# Mutating a minibinder against Sulmotoxin 1

The target was Sulmotoxin 1 from *Spilotes sulphureus*.

Target sequence: QAVGAPYGLCFQCNQKSSRDCLNPKRCPYFHRTCYTLYNSGGQWTVKGCAKMCPTAGPNERVKCCYKPECNND

Starting binder sequence: SLAEVRRMEREYLAMFRRQAAAASPEHRRTVERIIAEVERRGPAARTKEELQGLVFSLIVDHVSDDALQHRLMQAFGKVALQFFQ

Structure prediction before any mutation:
Amino acid sequence: QAVGAPYGLCFQCNQKSSRDCLNPKRCPYFHRTCYTLYNSGGQWTVKGCAKMCPTAGPNERVKCCYKPECNND
Amino acid sequence: SLAEVRRMEREYLAMFRRQAAAASPEHRRTVERIIAEVERRGPAARTKEELQGLVFSLIVDHVSDDALQHRLMQAFGKVALQFFQ
């Protein structure tokens, strides 16, 4: 059976004051995972889409979620 | 190709069977339900994105435990990387 859209619906922005943070957007094809990156101080720095939950770099933390619009924190 | 889609399906089933074998009894039952749904519904998928979407939705819909869901999504993503660039 067919499932929902072939893409995720995630917040995609890298500046907290950006209008891009107001509404989620369609992700690129095959990118169904939503994520938020956080800096060492616990503040988010990036929200986006991914094919697979990104690996956090040094002094970063990543939180992934899998429902539409879920990375709105 | 359909051959690649069927190979992808086999890889998902193998992954879920490994997850079930390693799981607690409760988590095993959940993963086994996903396996059954993939066996039942997977053959109808004609493209890689249809199959990926099916498996993704099964994990979201059947798994309520957050830790298990994240573990399965990590394993799912590793399989998907073999078939998508």

All structures and outcomes described here were predicted by computation, and none was measured in an experiment.

## Trial 1: A44R and F84V

With A44R in helix 2 and F84V in the C-terminal loop, the binder was expected to bind about as tightly as the starting design. Neither version could be placed reliably on the target, so contacts could not explain the result. The starting design remained the best design so far.

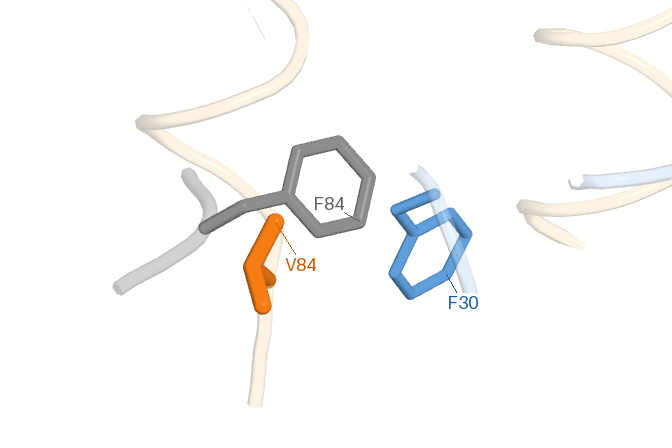
The binder's F84V mutation near target F30, with the old side chain in gray, the new one in orange and the target in blue. In every panel, a dashed line is a polar contact in that particular model; some don't hold up in repeat predictions, and the text doesn't count them.

## Trial 2: Q52E, M73I, F84V and Q85N

The variant carrying Q52E, M73I, F84V and Q85N was predicted to be a weaker binder than the starting design. The mutations added a negative charge to helix 3, put a branched side chain in helix 4 and shortened the last two residues. The binding geometry remained uncertain, leaving the loss unexplained, and the variant was dropped.

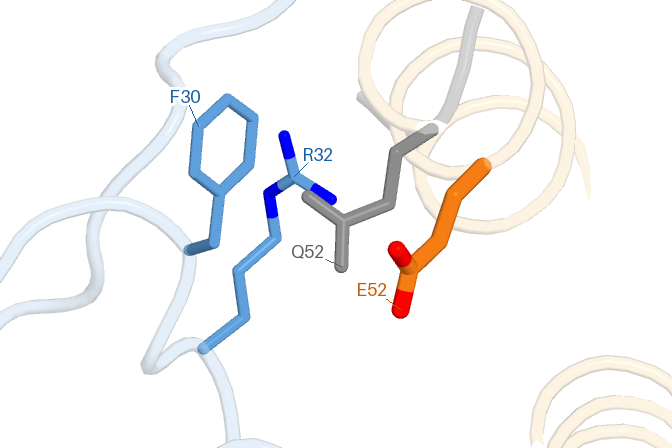
The binder's Q52E mutation with target F30 and R32.

## Trial 3: F84W

Predicted affinity after F84W stood roughly level with that of the starting design. Whereas the original phenylalanine had no dependable placement, the tryptophan in this loop lay against target F30 and K51. Its broad ring could cover both an aromatic side chain and a lysine's hydrocarbon stem, but these contacts brought no clear benefit, and it was not kept.

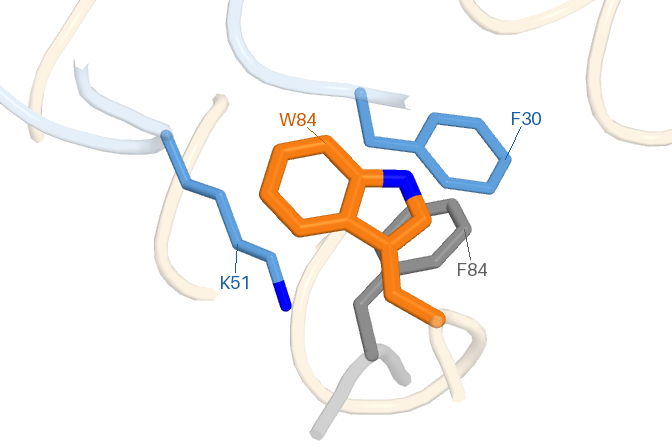
The binder's F84W mutation with target F30 and K51.

## Trial 4: F56H and F84V

With F56H and F84V, the binder was expected to bind more tightly than the starting design. It now took up a defined position on the target. H56 in helix 3 rested against target R32 and Y66 and hydrogen-bonded to the R32 backbone, while V84 in the loop met target F30.

Histidine retains a flat ring but adds nitrogens that can form hydrogen bonds, which plausibly suited a site with exposed backbone. F84V had brought no gain in trial 1, pointing toward H56, although F56H was never tested alone. This variant became the best design so far.

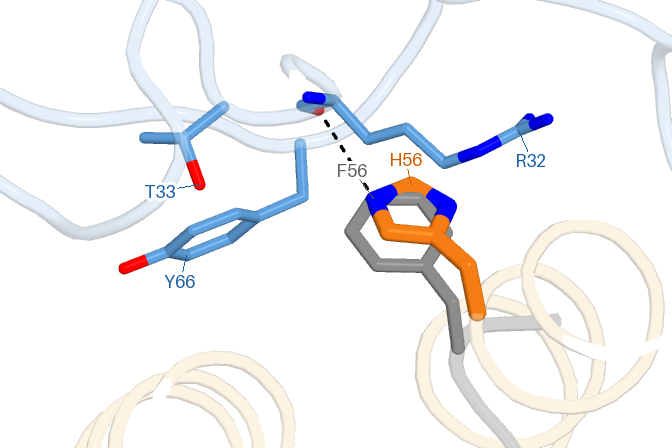
The binder's F56H mutation with target R32, T33 and Y66.

## Trial 5: A44R and K48L

The variant with A44R and K48L was essentially no different from the best design so far in predicted binding. Position 44 made no lasting target contact before or after. In helix 3, K48 had leaned on target F30, but L48 did not.

The binder also shifted. Its Q85 reached target F30, its E49 left target Y29, and its R41 and Q52 lost hydrogen bonds to the backbone of target A2 and F30, respectively. The variant was set aside.

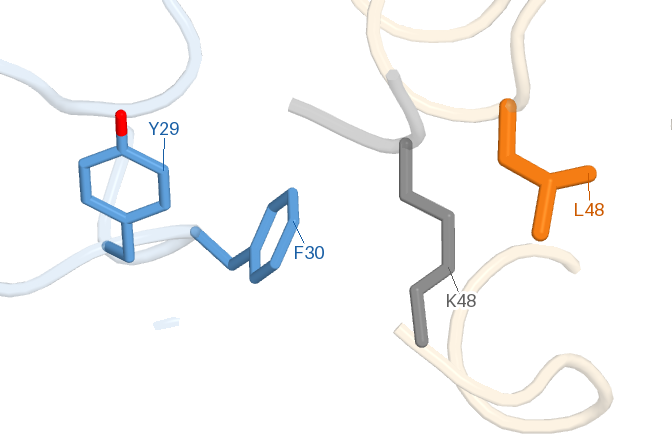
The binder's K48L mutation with target Y29 and F30.

## Trial 6: A44R

Computed affinity after A44R alone stood about level with that of the best design so far. Like alanine, the arginine in helix 2 found no consistent partner on the target, which probably explained its small effect. Elsewhere, binder E50 and L54 gained contacts with the target's N-terminal Q1, A2 and V3, while binder R41, K48 and E49 lost contacts. The mutation was not adopted in this trial.

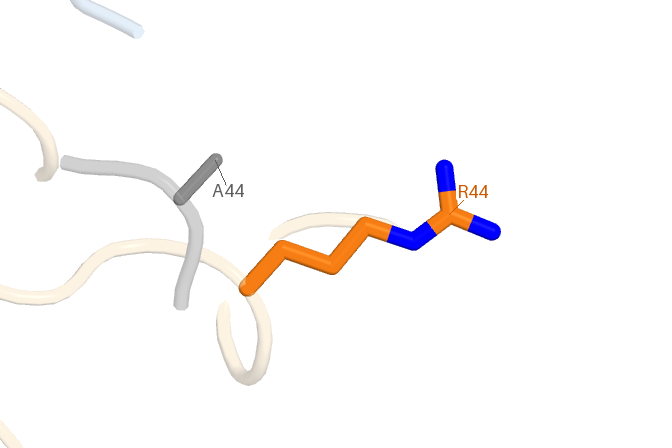
The binder's A44R mutation, with no target residue near enough to be drawn.

## Trial 7: A44R, K48L, S57D and F76A

With A44R, K48L, S57D and F76A, the binder was expected to bind far more tightly than the best design so far. In helix 3, S57 had only grazed target G4, whereas D57 hydrogen-bonded to the backbone of target A5. A carboxylate is a good acceptor for a backbone NH. In helix 4, F76A removed a bulky ring that had merely brushed target R32.

Binder R44 lightly touched target Q1, and L48 took over the lysine's contact with target F30. Binder H56 moved its hydrogen bond from the backbone of target R32 to that of Y66. Binder Q74 met target M52, and the backbone of binder Q85 bonded to target K51.

Since A44R and K48L had been neutral together, the gain probably required S57D, F76A or both. All four were carried forward.

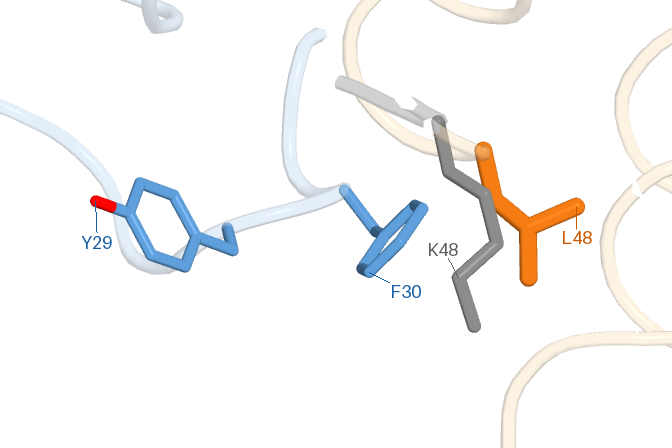
The binder's K48L mutation with target Y29 and F30.

## Trial 8: D57Y and M73F

The variant with D57Y and M73F was predicted to be a weaker binder than the best design so far. Y57 gave up the aspartate's hydrogen bond to target A5 and only skimmed target V3 and G4. In helix 4, F73 lay against target Y66 as methionine had, although neighboring binder Q74 lost target M52.

Replacing a compact acceptor with a large ring may have been a poor match for the target's N-terminal backbone, but M73F could also have contributed. Neither was kept.

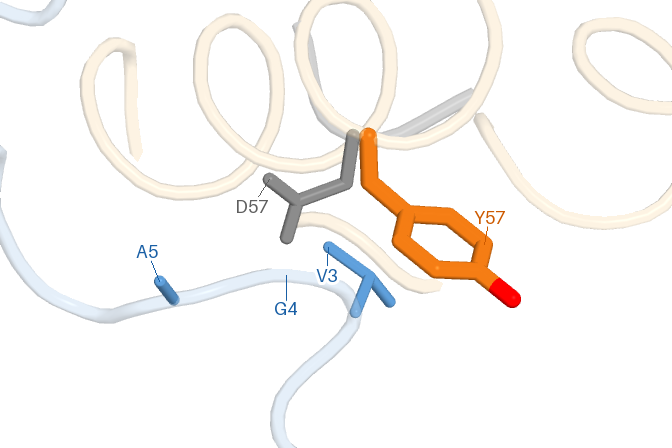
The binder's D57Y mutation with target V3, G4 and A5.

## Trial 9: A80L

Predicted affinity after A80L stood slightly above that of the best design so far. Alanine at this helix 4 position had made no sustained contact, while the longer leucine reached target F30, joining binder L48 and V84 around the ring. Covering more of that nonpolar surface probably helped, though binder L81 lost its contact with target M52. A80L was carried forward.

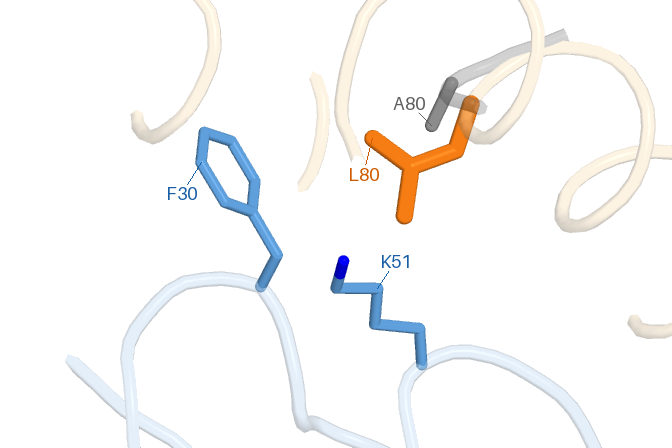
The binder's A80L mutation with target F30 and K51.

## Trial 10: H56M, Q69I, M73I and V84M

With H56M, Q69I, M73I and V84M, the binder was expected to bind far less tightly than the best design so far. Before the change, H56 in helix 3 and Q69 and M73 in helix 4 had all pressed against target Y66, and binder V84 had touched target F30. Afterward, the binder could no longer be positioned with confidence.

Methionine could not reproduce the histidine's bond to the Y66 backbone, and the branched isoleucines changed the shape of the surrounding surface. Disruption around Y66 was a reasonable explanation, though no single mutation could be blamed. The variant was discarded.

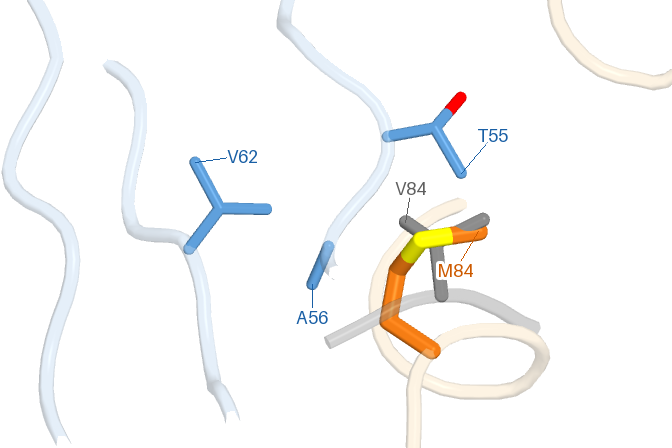
The binder's V84M mutation with target T55, A56 and V62, with the old binder superimposed on the new pose.

## Trial 11: Q52E and K78Q

The variant with Q52E and K78Q was much the same as the best design so far in modelled binding. Q52 in helix 3 had hydrogen-bonded to the target's F30 backbone and R32 side chain. E52 stayed against both residues but exchanged those bonds for a salt bridge to R32, perhaps an even trade, since glutamate gains a charge but lacks glutamine's hydrogen-bond donor. In helix 4, Q78 preserved the lysine's contact with target M52. Neither mutation was retained.

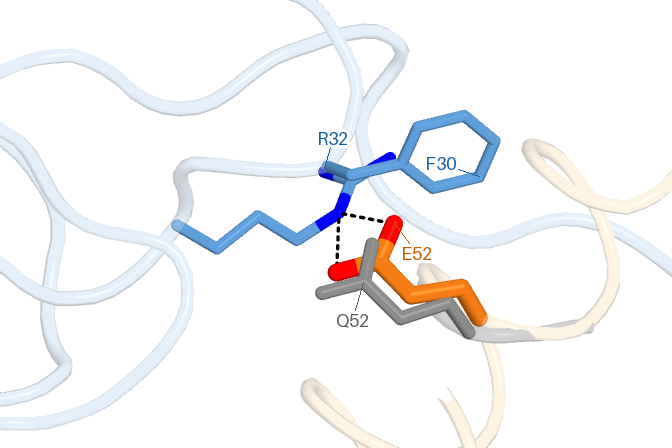
The binder's Q52E mutation with target F30 and R32.

## Trial 12: R44A and Q52H

Computed affinity after R44A and Q52H stood below that of the best design so far. Position 44 made only glancing contact with target Q1 either way. H52 still lay against target F30 and R32 and bonded to the F30 backbone, but it lost the hydrogen bond to R32. Binder Q74 also slipped off target M52.

The rigid histidine may have been less able than glutamine to reach the arginine. However, binder E49 gained a salt bridge to R32 and a bond to the F30 backbone, so the contacts gave no complete explanation, and an effect of R44A could not be excluded. The variant was dropped.

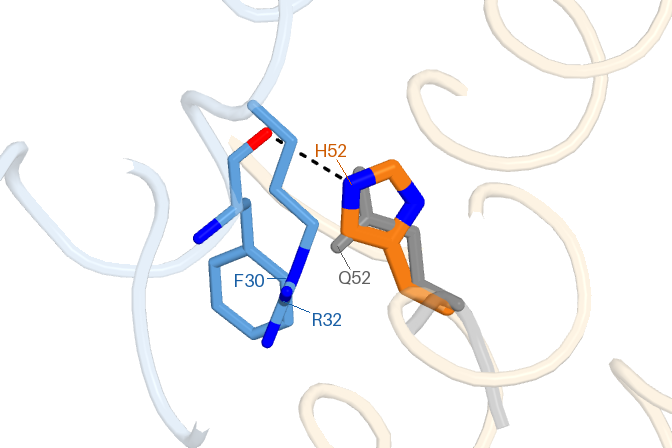
The binder's Q52H mutation with target F30 and R32.

## Trial 13: Q52Y and G53D

With Q52Y and G53D in helix 3, the binder was expected to bind about as tightly as the best design so far. Y52 sat against target F30 and R32 and hydrogen-bonded to the backbone of both. It lacked the glutamine's bond to the R32 side chain, but D53, replacing a glycine that had hardly met the target, formed a salt bridge there, as did binder D57.

Meanwhile, binder H56 switched its hydrogen bond from target Y66 back to the R32 backbone. These gains and losses may have cancelled out, and the pair was not kept.

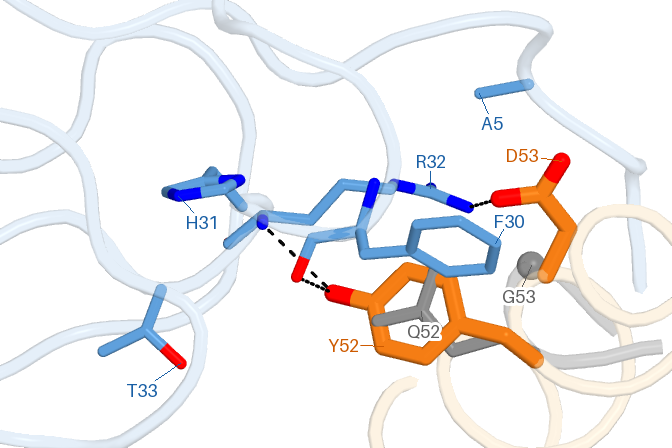
The binder's Q52Y and G53D mutations with target A5, F30, H31, R32 and T33.

## Trial 14: G53Y and H56E

The variant with G53Y and H56E was predicted to be a weaker binder than the best design so far. Y53 reached farther than glycine, bonding to the backbone of target G4 and resting on target R32. E56, however, lost the histidine's packing and hydrogen bond with target Y66 and scarcely reached R32, despite their opposite charges.

Binder Q52 also lost its bond to R32, and binder Q74 and K78 left target M52. Removing H56 was a plausible cause, consistent with trial 10, although the bulk of Y53 might have contributed. The variant was not kept.

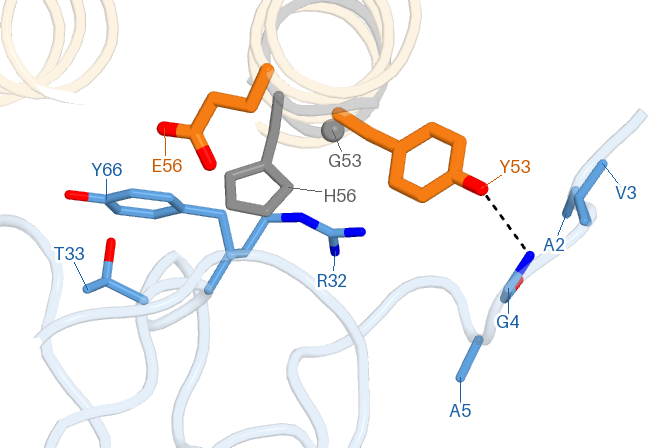
The binder's G53Y and H56E mutations with nearby target residues, including G4, R32 and Y66.

## Trial 15: F16L, Q52E, R71P and Q85N

Predicted affinity after F16L, Q52E, R71P and Q85N stood about level with that of the best design so far. Positions 16 in helix 1 and 71 in helix 4 had no persistent target contacts in either form. Proline usually strains a helix, but no net penalty appeared here.

Binder E52 again traded hydrogen bonds for a salt bridge to target R32. Binder N85 kept the bond to target K51, probably because it came from the binder's backbone. The best design so far was unchanged.

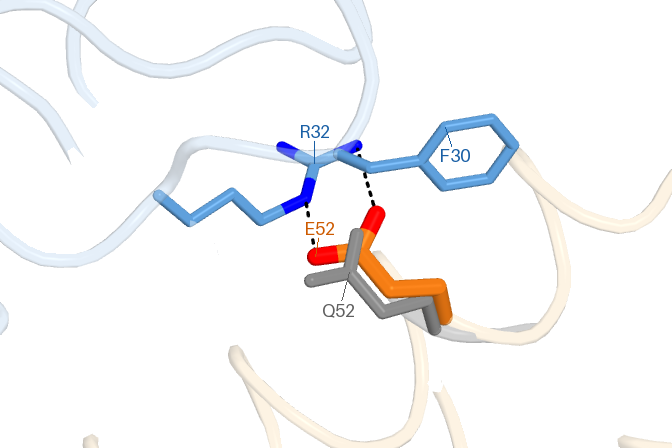
The binder's Q52E mutation with target F30 and R32.

## The final design and what the target wants

The best design overall came from trial 9. It carried A44R, K48L, F56H, S57D, F76A, A80L and F84V, and it was predicted to bind far more tightly than the start, with a confidently modelled interface.

Final binder sequence: SLAEVRRMEREYLAMFRRQAAAASPEHRRTVERIIAEVERRGPRARTLEELQGLVHDLIVDHVSDDALQHRLMQAAGKVLLQFVQ

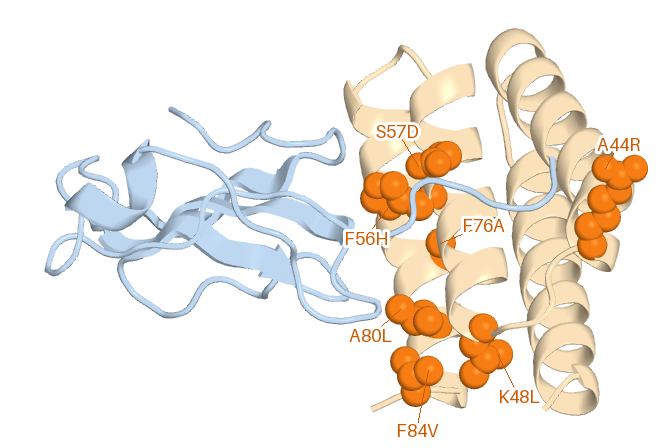
The whole final complex, with the target in pale blue, the binder in pale orange and the side chains that differ from the start as orange spheres.

The predictions favored an interface carried by binder helices 3 and 4 and the C-terminal loop. Around target F30, they favored nonpolar side chains, supplied by binder L48, L80 and V84. Of these, only L80 was shown to help on its own, and only slightly. Around target Y66, the favored arrangement combined a compact, hydrogen-bonding ring at binder H56 with packing from V60, Q69 and M73 and a hydrogen bond from H70.

The favored design also placed polar groups against exposed target backbone. Binder D57 offered a short acceptor to target A5, and Q52 linked the target's F30 backbone to R32. Glutamate at 52 was tolerated once the interface was established, as was tyrosine alongside D53. The long side chains of binder Q74, K78 and L81 covered target M52 and K51, while alanine sufficed at position 76.

The predictions disfavored variants that replaced binder H56 with methionine or glutamate, put tyrosine at 53 or 57, put histidine at 52, or exchanged M73 for isoleucine or phenylalanine. Each of these came with other mutations, so none was an isolated effect. Extra salt bridges to target R32 brought no net predicted gain, and the best-placed designs combined nonpolar cover over F30 with hydrogen bonds to the target's backbone.